# Mutations at a nanobody interface with a Bacteroidota/Chlorobiota protein

The target is a secretion system C-terminal sorting domain-containing protein from the Bacteroidota/Chlorobiota group.

Target sequence: MKSNINGVLTEYKLGQNYPNPFNPSTKINFSLPERLFISLKIFNSLGEEIETLLNEEFEKGSYEYEWNAANLPSGIYFYKLQTDSFTETKKMILLK

Starting nanobody, numbered sequentially rather than by an antibody scheme: QVQLQQSGGGLVQAGGSLRLSCAASGRTSSIKYVGWFRQAPGKEREFVGGILSTPSLTTYADSVRGRFTISRDDAKATVYLQMNSLKPEDTAVYYCATSSRSKPAQSASEFGIWGQGTQVTVSS

All structures and binding effects described here are computed and would need confirmation by experiment.

## 1. p.Ser56Asp

Introducing p.Ser56Asp into CDR2 lowers the binder's predicted affinity. In the reference, initially the starting design, Ser56 forms a backbone hydrogen bond with target Glu66. The candidate has no reliable pose, but repulsion between the new carboxylate and that glutamate is a plausible cause.

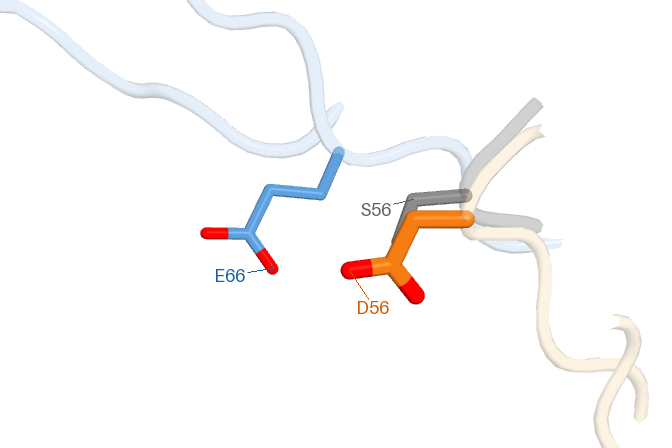
Close-up of p.Ser56Asp, with the old side chain in gray, the new one in orange and target Glu66 in blue. Dashes in these pictures mark polar contacts in a single prediction; the text follows the consensus of the predictions, so the two can differ.

## 2. p.Ser56Met and p.Leu57Asn

The sequence containing p.Ser56Met and p.Leu57Asn is predicted to bind more loosely. Binder Leu57 normally rests against target Phe30, Phe58, Tyr63 and Tyr65, an aromatic patch that should suit a polar amide poorly. The placement is uncertain, however, and the methionine's effect cannot be separated from the asparagine's.

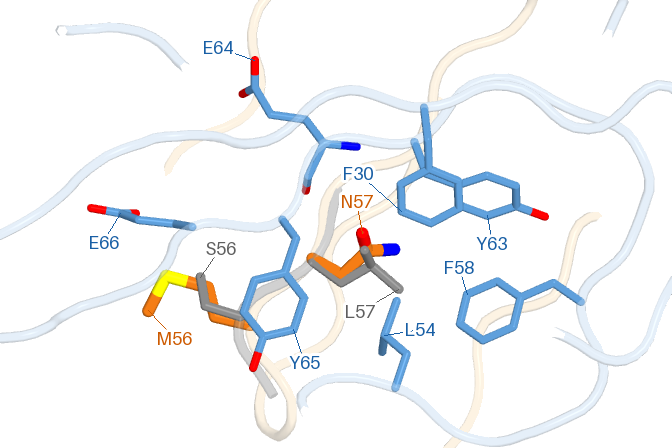
p.Ser56Met and p.Leu57Asn laid onto the reference pose, near target Phe30, Phe58, Tyr63, Tyr65 and Glu66.

## 3. p.Leu57Ile and p.Ser107Arg

Against the reference, the candidate with p.Leu57Ile and p.Ser107Arg is probably the stronger binder. Ile57 keeps hydrophobic contact with target Phe58, Tyr63 and Tyr65, though not Phe30. In CDR3, where Ser107 had no stable partner, arginine forms a salt bridge with target Glu59 but also approaches the positive target Arg35. Binder Lys103, meanwhile, is no longer close to Arg35. Either the packing or the rearranged charges could be responsible, and both mutations enter the new reference.

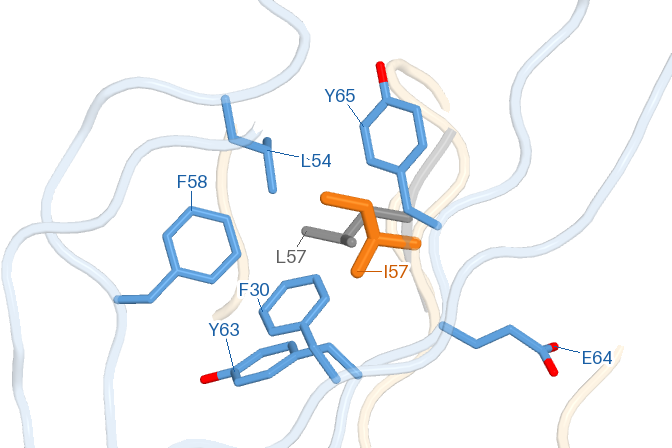
p.Leu57Ile among target Phe30, Leu54, Phe58, Tyr63 and Tyr65.

## 4. p.Ser56Asp

On this new background, p.Ser56Asp gives a predicted loss of affinity. The binder's Asp56 retains serine's backbone hydrogen bond to target Glu66, but brings a negative charge close to that residue's own. This supports repulsion as the explanation for the first candidate too. Ser56 stays.

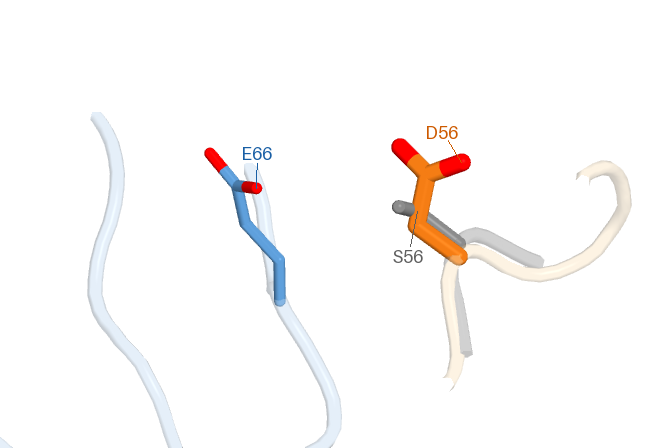
p.Ser56Asp beside target Glu66.

## 5. p.Pro55Asn and p.Thr58Ala

For p.Pro55Asn with p.Thr58Ala, computed affinity shows a steep decline from the reference. Binder Pro55 lies against target Tyr65, and Thr58 shares a backbone hydrogen bond with target Glu64. The candidate cannot be placed with confidence. Alanine can in principle make the same bond, so the cost may lie in losing proline's rigid, nonpolar ring, threonine's preference for extended backbone, or both.

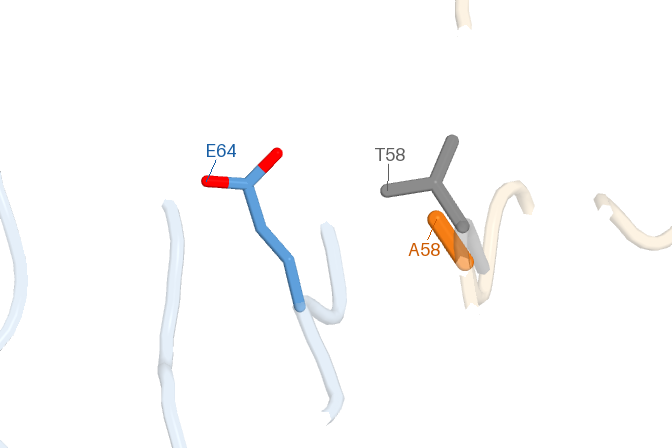
p.Thr58Ala beside target Glu64.

## 6. p.Ser56Asn and p.Lys103Tyr

Were the binder to take on p.Ser56Asn and p.Lys103Tyr, the expected result would be a large loss of binding. Besides the binder's Ser56 bond to target Glu66, the reference has Lys103 lying along target Glu56 and hydrogen bonding to the backbone of target Glu57. Tyrosine removes a flexible, positive side chain from this acidic stretch. That may matter, although no dependable pose emerges and the asparagine could also contribute.

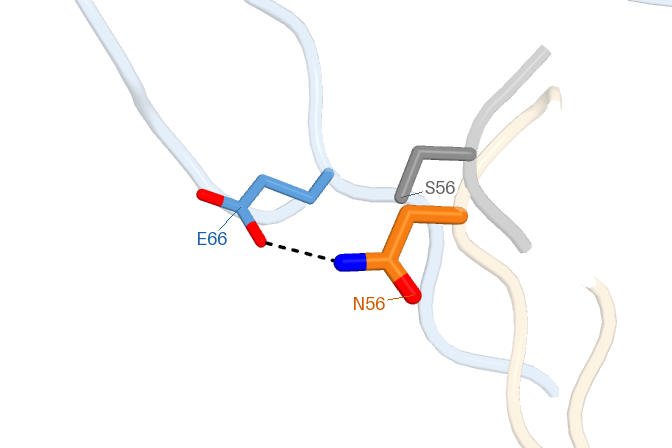
p.Ser56Asn beside target Glu66.

## 7. p.Pro104Tyr

Introducing p.Pro104Tyr into CDR3 reduces the modelled affinity. The binder's Pro104 nestles against target Phe58 and Tyr63, the same rings that Ile57 touches. Although tyrosine might seem a natural partner for them, the model finds no convincing arrangement. The site may favor a compact ring, or the loop may rely on proline's constrained backbone.

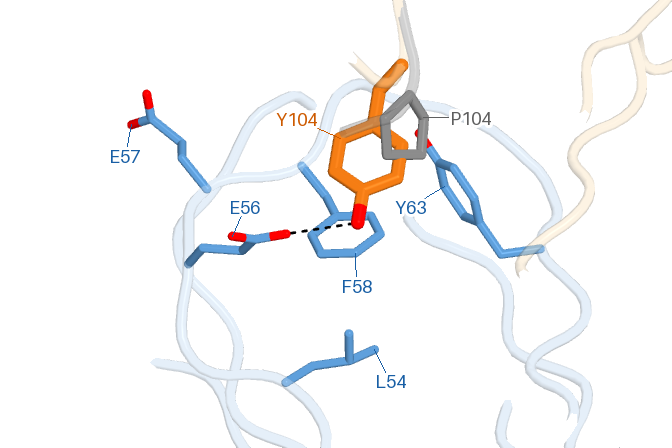
p.Pro104Tyr near target Leu54, Glu56, Phe58 and Tyr63.

## 8. p.Thr58Pro and p.Gln106Tyr

The sequence containing p.Thr58Pro and p.Gln106Tyr is predicted to bind far more loosely. Proline lacks an amide hydrogen and could disrupt the backbone pairing of binder Thr58 with target Glu64. Tyrosine displaces binder Gln106, which contacts target Glu59 and hydrogen bonds to the backbone of target Lys60. With the pose unresolved, either change could be at fault.

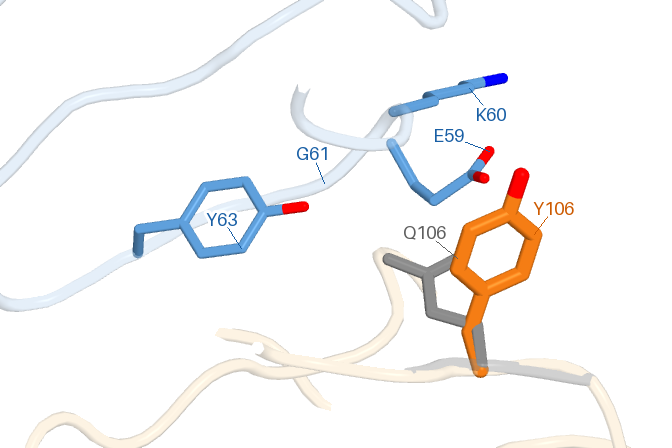
p.Gln106Tyr laid onto the reference pose, near target Glu59, Lys60, Gly61 and Tyr63.

## 9. p.Pro55Leu and p.Gln106Leu

Compared with the reference, the candidate with p.Pro55Leu and p.Gln106Leu is probably a much weaker binder. Leucine is nonpolar like binder Pro55, which touches target Tyr65, but does not restrain the backbone. At binder position 106, its side chain cannot hydrogen bond to target Lys60 and offers little to the charged Glu59. Both explanations are tentative, since the binding geometry is uncertain.

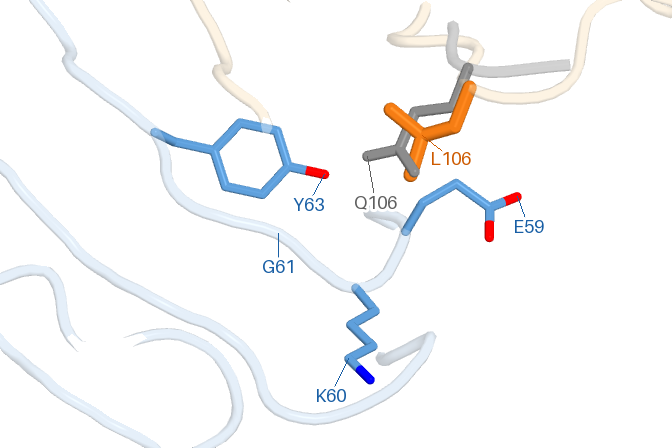
p.Gln106Leu near target Glu59, Lys60, Gly61 and Tyr63.

## 10. p.Ser56Ile

The mutation p.Ser56Ile yields a predicted gain in affinity. The binder keeps its backbone hydrogen bond with target Glu66, and isoleucine adds side-chain packing against the same residue. An uncharged, β-branched side chain plausibly supports the extended backbone and covers glutamate's aliphatic portion without the repulsion of aspartate. The methionine and asparagine tried here had accompanying mutations and so give no clean comparison. Ile56 joins the reference.

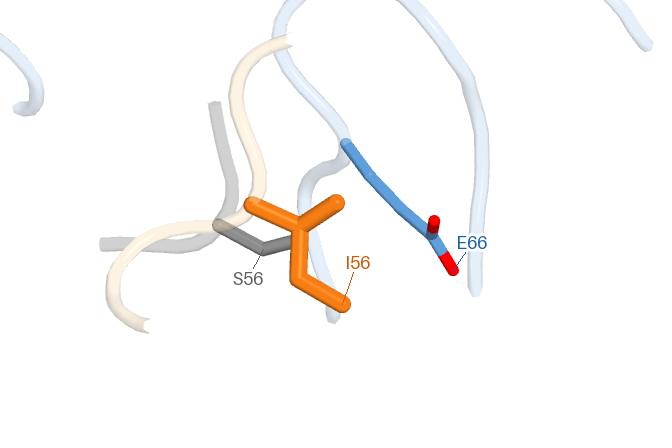
p.Ser56Ile beside target Glu66.

## 11. p.Thr59Leu and p.Glu110Asp

With p.Thr59Leu and p.Glu110Asp, computed affinity improves over the reference. Binder Thr59 touched target Tyr63, whereas the larger leucine reaches Gly61 as well. Binder position 110 has no persistent target contact before or after. The added nonpolar coverage is the more visible explanation, though it is not tested alone. The salt bridge from binder Arg107 to target Glu59 disappears, suggesting that it is dispensable. Both mutations are carried forward.

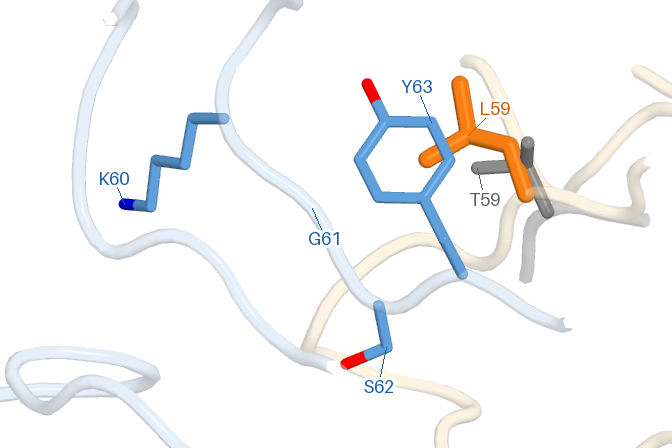
p.Thr59Leu near target Lys60, Gly61, Ser62 and Tyr63.

## 12. p.Pro55Ala and p.Lys103Tyr

If the binder adopted p.Pro55Ala and p.Lys103Tyr, binding would be expected to fall sharply. Alanine offers target Tyr65 less surface than proline, and tyrosine removes the lysine that bonds to the backbone of target Glu57. No trustworthy pose results. Both binder positions have featured in earlier large losses, but neither has been changed alone.

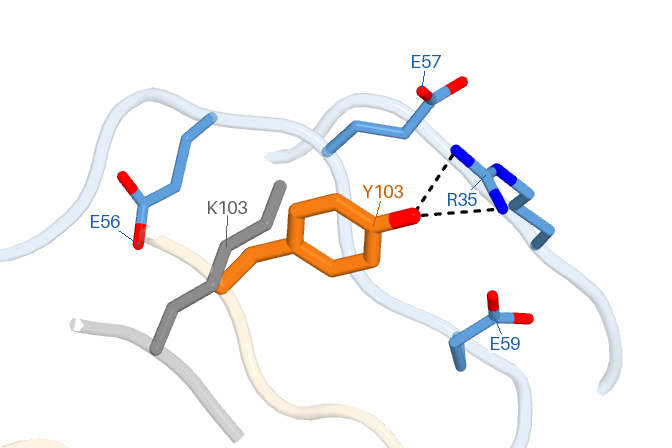
p.Lys103Tyr near target Arg35, Glu56, Glu57 and Glu59.

## 13. p.Leu59Thr and p.Gln106Arg

Introducing p.Leu59Thr and p.Gln106Arg greatly lowers the predicted affinity. The restored binder Thr59 keeps target Tyr63 but gives up Gly61. Arg106 preserves glutamine's hydrogen bond to the backbone of target Lys60 and also touches target Glu59, while binder Arg65 gains a hydrogen bond to target Ser62. The reversion is consistent with a preference for leucine, but these contacts do not explain so large a decline.

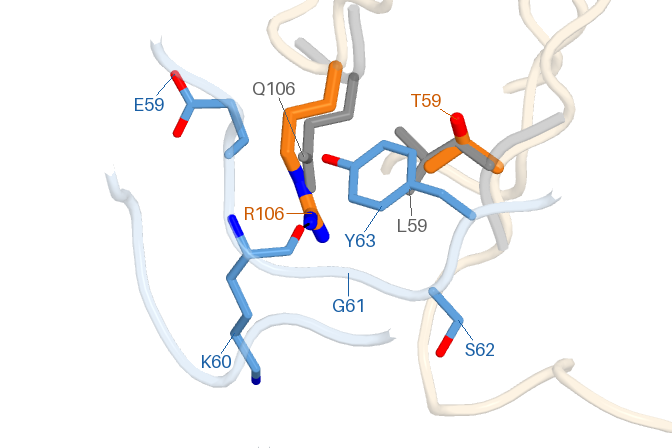
p.Leu59Thr and p.Gln106Arg along target residues Glu59 to Tyr63.

## 14. p.Ile57Glu and p.Gln106Tyr

The sequence containing p.Ile57Glu and p.Gln106Tyr is modelled as binding much less tightly, and its position on the target is unclear. Glutamate would put a charge where binder Ile57 meets target Phe58, Tyr63 and Tyr65, probably at a high cost in lost hydration. Tyrosine again replaces the glutamine bonded to target Lys60, so the loss cannot be assigned to one mutation.

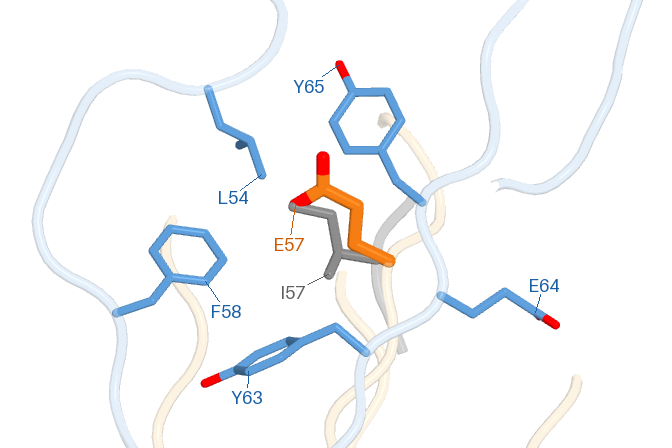
p.Ile57Glu laid onto the reference pose, near target Leu54, Phe58, Tyr63 and Tyr65.

## 15. p.Gln106Asn and p.Ala108Glu

Relative to the reference, the candidate with p.Gln106Asn and p.Ala108Glu is likely to be the stronger binder. The shorter binder Asn106 rests against target Glu59 and drops the hydrogen bond to the backbone of target Lys60, which therefore appears inessential. Neither alanine nor glutamate at binder position 108 holds a steady target contact. The contacts leave the gain unexplained, and the pair passes into the reference together.

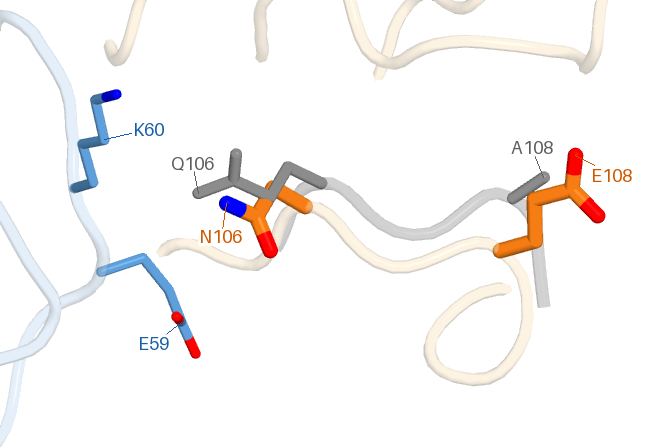
p.Gln106Asn and p.Ala108Glu with target Glu59 and Lys60.

## 16. p.Ile57Val and p.Leu59Val

Combining p.Ile57Val and p.Leu59Val brings a predicted loss of affinity. In the current reference, binder Ile57 contacts target Phe58 and Tyr65, whereas valine reaches only Tyr65. Binder Val59 still touches target Gly61 and Tyr63. Since both side chains remain hydrophobic but shrink, the result suggests that filling the space matters, although the mutations are not separated.

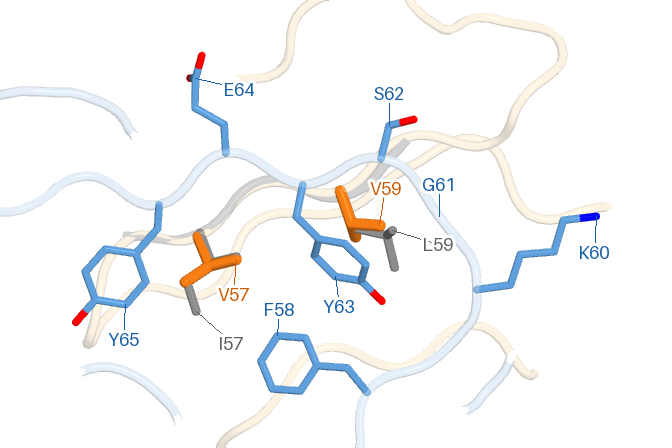
p.Ile57Val and p.Leu59Val near target Phe58, Gly61, Tyr63 and Tyr65.

## 17. p.Leu59Tyr and p.Arg107Trp

For p.Leu59Tyr with p.Arg107Trp, computed affinity falls far below the reference. Tyrosine may be too bulky for the spot that binder Leu59 occupies over target Gly61 and Tyr63. Tryptophan removes the positive charge of binder Arg107 from beside target Arg35, but adds a large ring of its own. Without a well-defined pose, neither effect can be established.

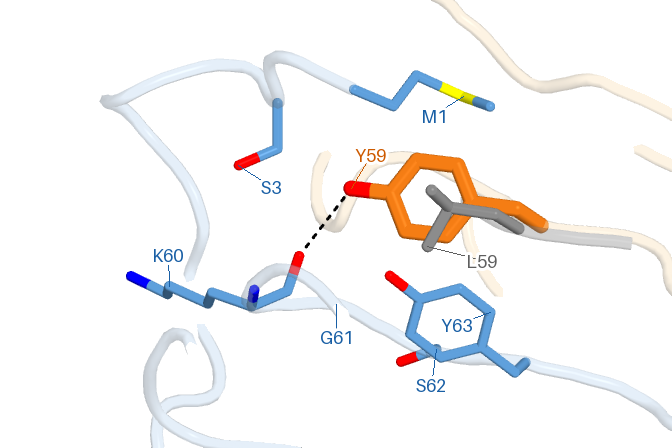
p.Leu59Tyr near target Met1, Ser3, Gly61 and Tyr63.

## The final design and the target's preferences

The best design is candidate 15, which carries p.Ser56Ile, p.Leu57Ile, p.Thr59Leu, p.Gln106Asn, p.Ser107Arg, p.Ala108Glu and p.Glu110Asp. It is predicted to bind far better than the starting nanobody, with a confidently modelled interface.

Final sequence: QVQLQQSGGGLVQAGGSLRLSCAASGRTSSIKYVGWFRQAPGKEREFVGGILSTPIITLYADSVRGRFTISRDDAKATVYLQMNSLKPEDTAVYYCATSSRSKPANRESDFGIWGQGTQVTVSS

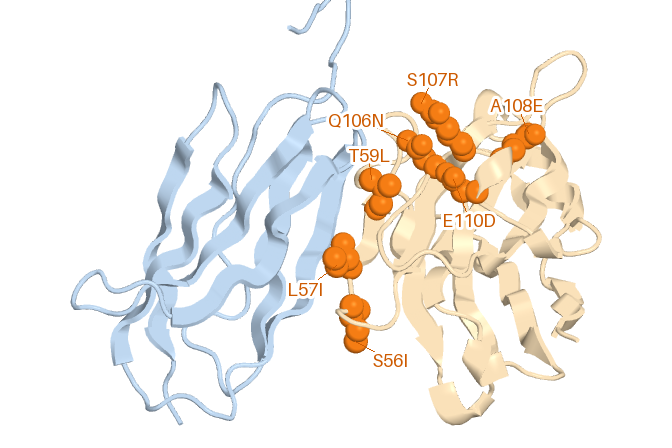
The final complex, with the target in pale blue, the binder in pale orange and side chains that differ from the start as orange spheres.

The predictions favor a binder that pairs with the target's strand, through backbone hydrogen bonds from binder Ile56, Thr58 and Tyr60 to target Glu66, Glu64 and Ser62, respectively. Medium-sized aliphatic side chains complete this surface: isoleucine at 56 against target Glu66, isoleucine at 57 against Phe58 and Tyr65, and leucine at 59 over Gly61 and Tyr63. Binder Pro55 and Pro104 add compact rings against the same aromatic patch.

Polar residues are favored around the edges. Binder Lys103 meets target Glu56 and Glu57, and the small amide of Asn106 meets target Glu59. In the framework, which was never varied, Asp62 hydrogen bonds to target Thr10 and forms a salt bridge with target Lys60, while Arg65 touches target Ser62.

The clearest things to avoid in the binder are aspartate at 56 and tyrosine at 104, each predicted to weaken binding on its own. Paired mutations argue more tentatively against replacing Pro55, Thr58 or Lys103, placing polar residues at 57, shrinking 57 and 59, or putting bulkier side chains at 59, 106 and 107.